The target was a phosphotyrosine protein phosphatase I domain-containing protein from Clostridia.

Target sequence: MKRILFVCTGNTCRSSMAEALLRHLLDKEGLAGKFAISSAGTSAYPGMPASHNAVQALCDAGIDLSRHYSSCVDNASIDSADLILTMTASHKLHLLQLRPDAAFKTYTLTEYCEAAGKADIYDPFGGDLDIYINCRDEISKYIELLVKKLKEEGED

Starting binder sequence: NSLSSEERKALLEDRLRDLMDYMGGTEREIEEEERRGSEYAEKYKEYLKALKKKYAEVEAELKAQ

In silico complex, binder last:
Amino acid sequence: MKRILFVCTGNTCRSSMAEALLRHLLDKEGLAGKFAISSAGTSAYPGMPASHNAVQALCDAGIDLSRHYSSCVDNASIDSADLILTMTASHKLHLLQLRPDAAFKTYTLTEYCEAAGKADIYDPFGGDLDIYINCRDEISKYIELLVKKLKEEGED
Amino acid sequence: NSLSSEERKALLEDRLRDLMDYMGGTEREIEEEERRGSEYAEKYKEYLKALKKKYAEVEAELKAQ
């Protein structure tokens, strides 16, 4: 069982969508039993639902995000994760300031999925639905690459 | 090895920018949730208070550098 933790600021938009998209695709690929997917925020208010527009954007893709509630990043979540994927470079650096010993398992999502991963996942928070849909689609692109990478590691 | 003083300062400044952006986004979410008649508007108001508190804490940490 490989444990993957997505991290953003509030855990109501980007990281919650990434969690749901990855879980959905892993289930579709018959891999759900091999991975435990979670998400958290560096400045989350625990127990917040996913943003209305995030729920709507994933609903448009056939994925139910309405049961998501936010969590804070803490030592237990960092320790239990085998791989930590942050939505931005700033999130990565913030996490490593708190826990330098986690550097070996911590990457930005785009960095992990691409050799030159320079792009941050744009923050849709406070924007309209179209911005959330664009964010969903960008995350989905990297989730597809991530699943391909995870499948290759498992074939060894 | 640990971050230099200058690198640590830059990271704290990045955190302040992220928190400021999130405070602005939360204000917009409050407006939208109020338009929808949603009970979530009150939760977002509590989040805004928490973000302001966190902003002040990080700002104080930066000044102590």

All structures and effects were computed, not measured, with each outcome drawn from a comparison of predicted interfaces.

Carrying Ala50→His, the binder was predicted to bind about as well as its parent, the best design up to that point. In the binder's second helix, Ala50 only grazed the target's loop residue Tyr45, whereas the larger histidine rested against it. The fuller contact brought no evident gain, and the substitution was not retained.

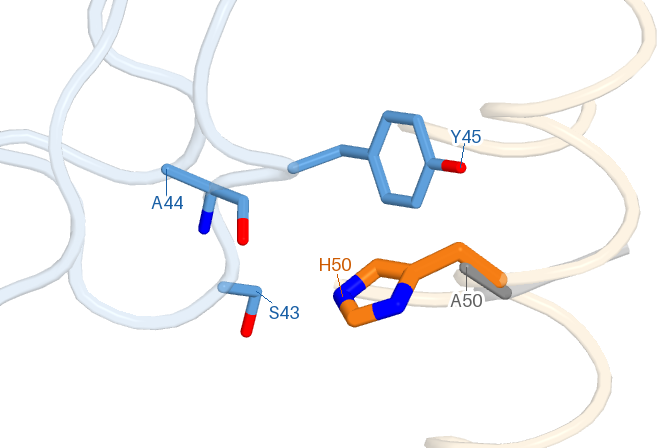
Ala50→His beside target Ser43, Ala44 and Tyr45, with the old side chain in gray, the new one in orange and target residues in blue. These views use one predicted model apiece and draw its polar contacts as dashes; the text goes by what most predictions agree on, which may be fewer bonds.

For Leu11→Met, the computed verdict on binding was no change. Leu11, in the binder's first helix, lay against Leu93 on a target helix. The longer, flexible methionine also reached target His94 and Gln97, and binder Leu3 came into contact with Gln97. Wider coverage of this helix was apparently not enough, and the parent stood.

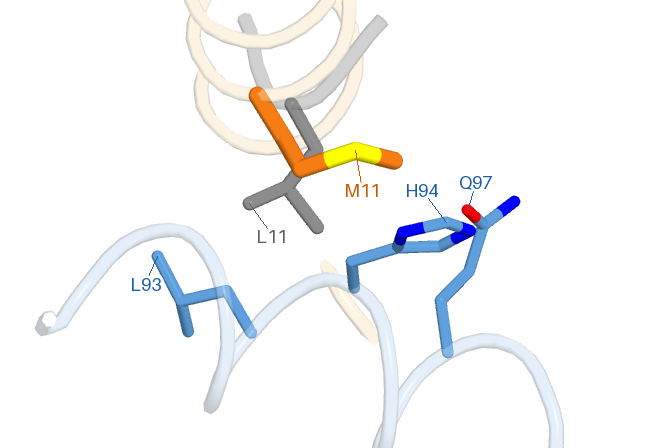
Leu11→Met with target Leu93, His94 and Gln97.

Modelled in complex with the target, the Leu12→Ile mutant seemed no different as a binder. Neither side chain made a lasting contact with the target from this first-helix position, so there was probably little to gain or lose by exchanging hydrophobic isomers. Leucine was kept.

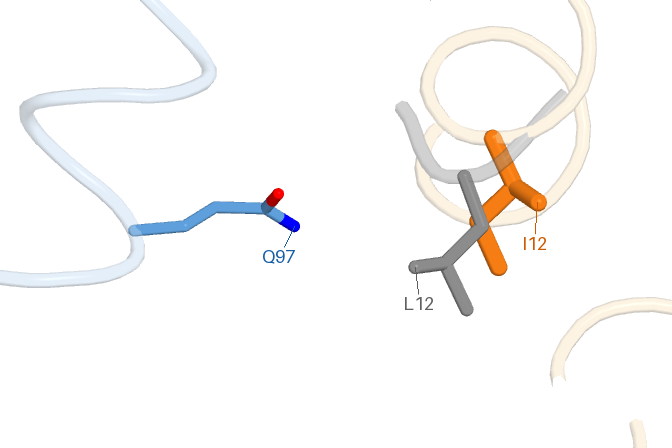
Leu12→Ile with target Gln97.

The model suggested that Leu51→Thr hindered recognition of the target. Leu51, in the second helix, had only brushed target Ser43, and the mutant could not be placed on the target with confidence. So marginal a contact does not explain the loss. Threonine is more polar and less suited to helices, and may have disturbed the binder's own fold. The mutant was discarded.

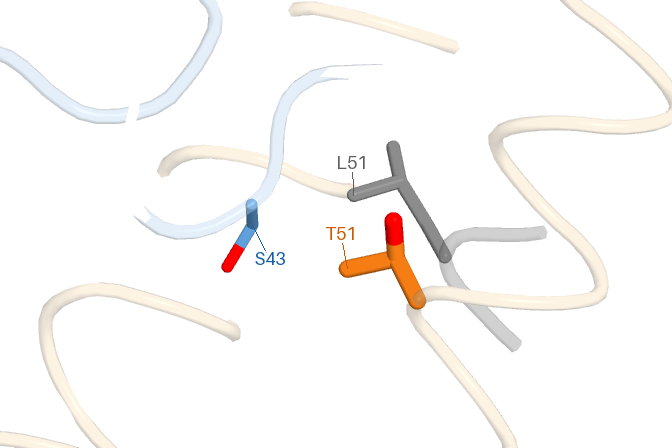
Leu51→Thr near target Ser43.

With Arg15→Val, the binder was expected to match the parent in strength. Arginine lay against target His94 from the first helix, and valine preserved that contact, while binder Leu3 gained one with target Gln97. A long, charged side chain thus appeared dispensable here, but valine offered no advantage and was not adopted.

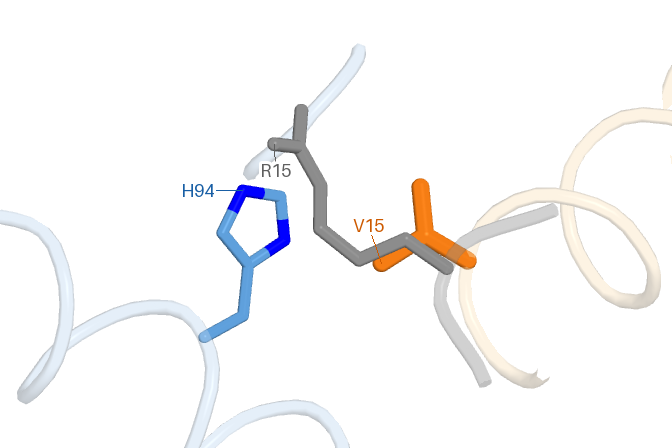
Arg15→Val next to target His94.

Predicted binding worsened with Asp18→His. From the middle of the first helix, Asp18 had touched and hydrogen-bonded to the target's loop residue Thr9, whereas the mutant had no reliable binding arrangement. The imidazole ring may have been too bulky for a space that accommodated a short side chain. Aspartate remained in the parent.

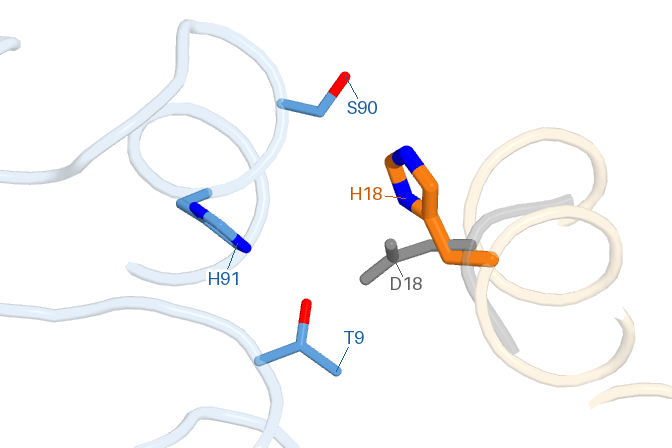
Asp18→His among target Thr9, Ser90 and His91.

The modelled Arg15→Pro mutant appeared to be a weaker binder and was rejected. Where arginine had met target His94, no dependable complex was now obtained. Because valine had been tolerated, the likely cause was proline itself, which lacks a backbone amide hydrogen and tends to kink a helix.

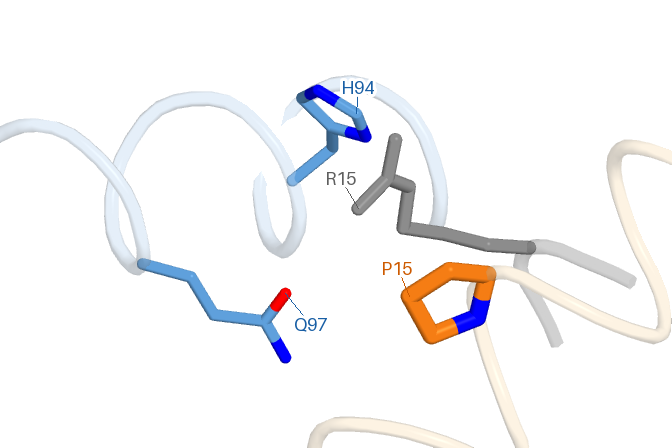
Arg15→Pro with target His94 and Gln97.

According to the model, Lys43→Gly impaired recognition. The binder's Lys43, in the second helix, had leaned on target Met48, and with glycine the position of the binder became uncertain. Glycine both removes the aliphatic stem available to a methionine and loosens a helix, and either effect could have been responsible. Lysine was kept.

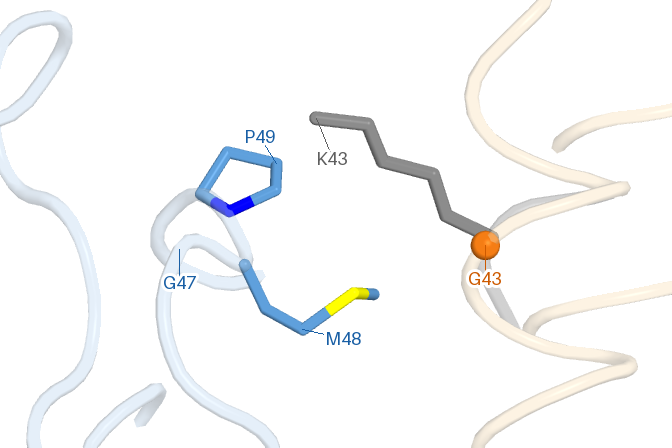
Lys43→Gly opposite target Gly47, Met48 and Pro49.

Carrying Leu11→Tyr, the binder was predicted to be stronger than the parent. Leucine had contacted only target Leu93, while tyrosine spanned Leu93, His94 and Gln97 and formed a hydrogen bond to His94. Elsewhere, binder Leu3 met target Gln97, and binder Tyr22 gained a hydrogen bond to the backbone of target Gly10 while losing contact with target Asp123. Methionine had reached the same three residues without benefit, which suggested that the rigid ring or its hydrogen bond mattered more than reach. This mutant became the parent.

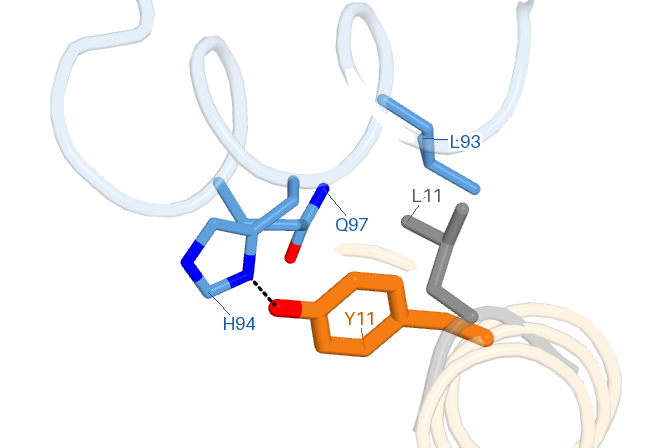
Leu11→Tyr against target Leu93, His94 and Gln97.

For Tyr22→Glu, the computed verdict was improved binding. Tyr22, in the first helix, had contacted target Thr9, Gly10 and Phe125 and hydrogen-bonded to the Gly10 backbone. Glutamate kept only Thr9 and Phe125 and brought its negative charge close to that of target Asp123. Binder Tyr47 gained contact with target Met48, but binder Glu29 lost its interactions with target Gly126 and Tyr132.

These contacts do not account for the improvement. One possibility is that the carboxylate suited the nearby target loop from Thr9 to Arg14, which resembles the phosphate-binding loop of such enzymes, although no hydrogen bond to it was seen. Glu22 was carried forward.

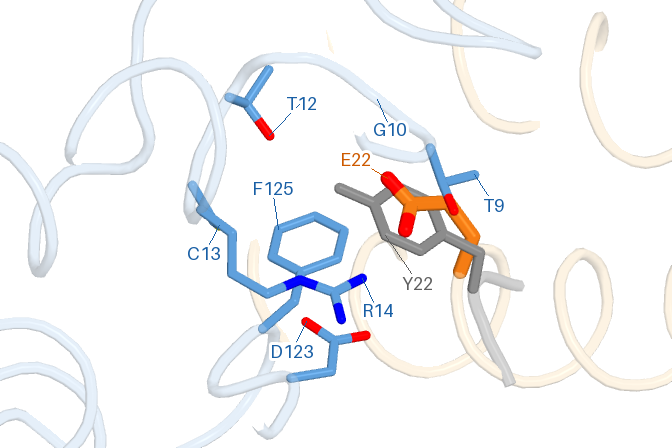
Tyr22→Glu with target Thr9, Gly10, Cys13, Arg14, Asp123 and Phe125.

In the modelled complex, the Glu32→Gln mutant seemed a stronger binder. Glu32, late in the first helix, had no persistent partner on the target, whereas glutamine hydrogen-bonded to the backbone of target Gly126 and Gly127. Binder Arg28 also gained a hydrogen bond to the backbone of target Phe125. An amide can donate hydrogen bonds as well as accept them, which probably suited this exposed, glycine-rich loop better than a carboxylate did. The substitution entered the parent.

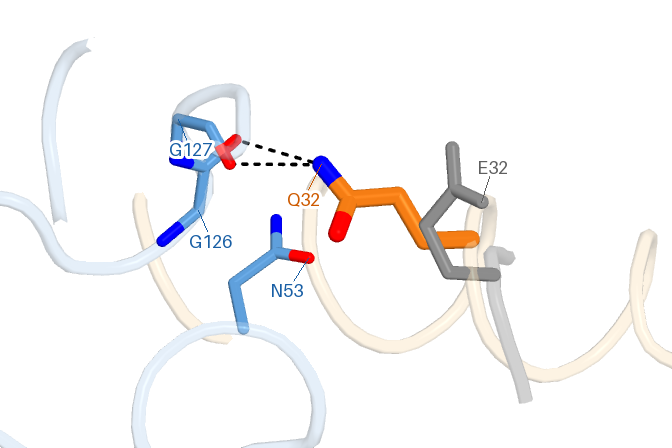
Glu32→Gln with target Asn53, Gly126 and Gly127.

The model suggested that Asp18→Thr + Ala50→His enhanced recognition. Thr18 gave up aspartate's hydrogen bond to target Thr9 and only skimmed Thr9 and Ser90, while binder Arg17 gained a hydrogen bond to target Ser90. Ala50 had by now been in contact with target Tyr45. Histidine kept that contact, added Ala44 and hydrogen-bonded to the backbone of target Ser43 and Ala44.

The new bonds offered a plausible explanation, but His50 alone had been neutral in an earlier parent and Thr18 was not tested separately, so neither could be given the credit. Both were retained.

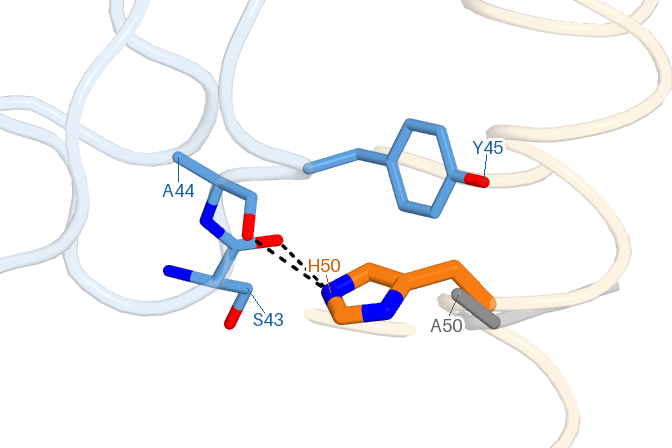
The Ala50→His substitution of the double mutant, with target Ser43, Ala44 and Tyr45.

With Glu22→His, the binder was expected to be weaker than the parent. Histidine touched target Thr9 and Phe125 just as glutamate had, and it removed the like-charge pairing with target Asp123, so the contacts again did not explain the outcome. That glutamate outperformed both tyrosine and histidine pointed to a preference for an acidic or less bulky side chain. Glu22 stayed.

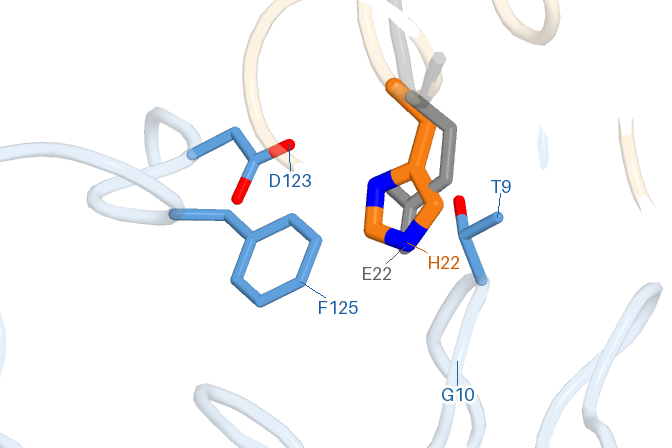
Glu22→His with target Thr9, Gly10, Asp123 and Phe125.

Predicted binding held steady with Arg17→Ile. From the first helix, arginine had hydrogen-bonded to target Ser90, whereas isoleucine made no consistent contact. The bond therefore seemed to contribute little, perhaps because water could readily replace it. The parent was unchanged.

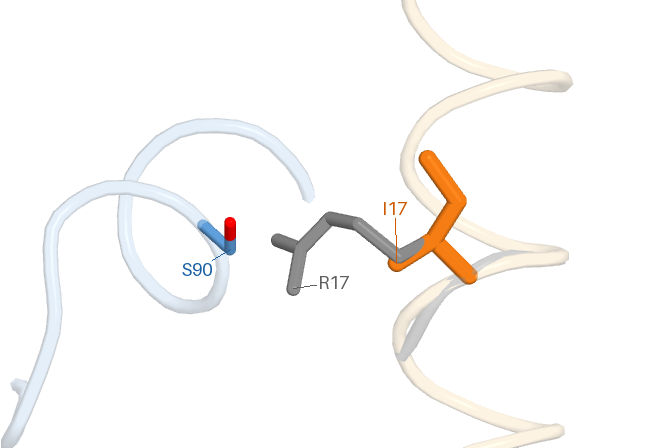
Arg17→Ile near target Ser90.

The Ala10→Glu mutant, modelled with the target, appeared equivalent to the parent. Neither residue engaged the target from this site early in the first helix, although binder Asp14 gained contact with target Ser90. The added charge was probably too distant to matter, and it was not carried forward.

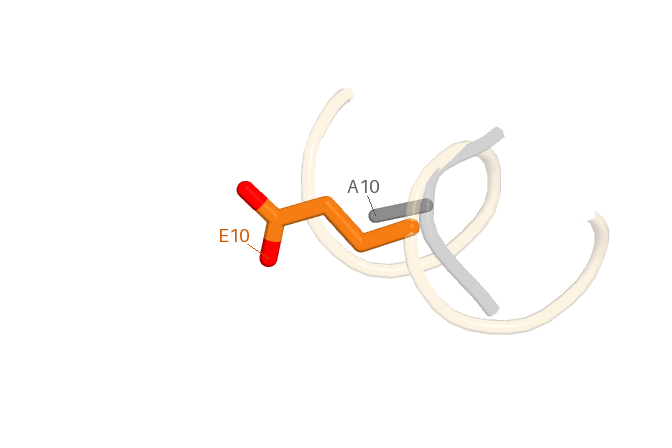
Ala10→Glu, with no target residue close enough to be drawn.

In the model, Glu29→Ser did not affect recognition. In this parent, Glu29 of the first helix lay against target Phe125 and Gly126 and was again hydrogen-bonded to the Gly126 backbone and to target Tyr132. Serine only grazed Phe125 and Gly126, while binder Tyr40 gained contact with target His52. Glutamate's interactions were evidently either modest in value or compensated elsewhere, and the parent was kept.

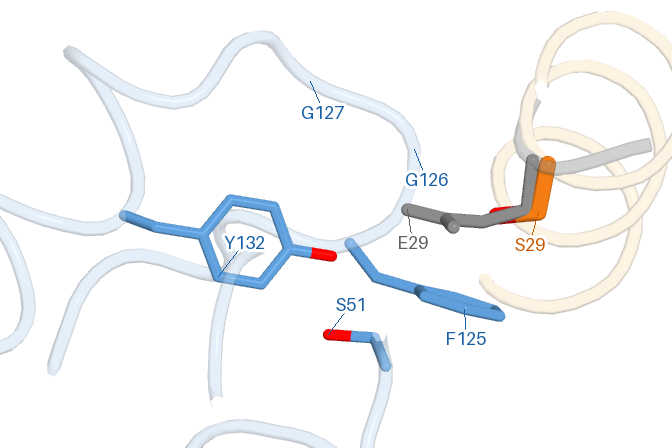
Glu29→Ser with target Ser51, Phe125, Gly126, Gly127 and Tyr132.

The best design overall carried Leu11→Tyr + Asp18→Thr + Tyr22→Glu + Glu32→Gln + Ala50→His. It was predicted to bind far better than the starting design, through a confidently modelled interface.

Final binder sequence: NSLSSEERKAYLEDRLRTLMDEMGGTEREIEQEERRGSEYAEKYKEYLKHLKKKYAEVEAELKAQ

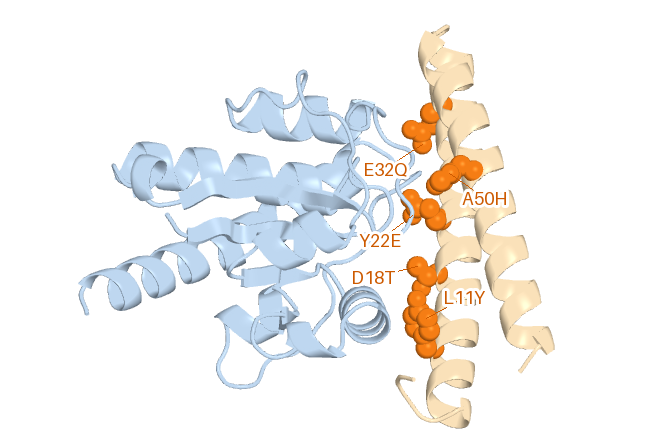
The whole final complex, with the target in pale blue, the binder in pale orange and the side chains that differ from the start as orange spheres.

Taken together, the predictions favored a first helix with a hydrogen-bonding aromatic residue at position 11 against target Leu93, His94 and Gln97, glutamate at position 22 beside target Thr9 and Phe125, and a neutral amide at position 32 for the backbone of target Gly126 and Gly127. A small threonine at position 18 was favored together with histidine at position 50, which engaged the target loop from Ser43 to Tyr45. On the second helix, binder Tyr44 and Tyr47 provided aromatic surface for target Met48 and Phe125, although neither was varied.

Binder positions 10, 12, 17 and 29 tolerated the replacements tried, as did position 15 with valine, so an extra contact or hydrogen bond did not by itself signal stronger predicted binding. The predictions disfavored histidine at positions 18 and 22, along with substitutions likely to unsettle the helices: proline at 15, glycine at 43 and threonine at 51.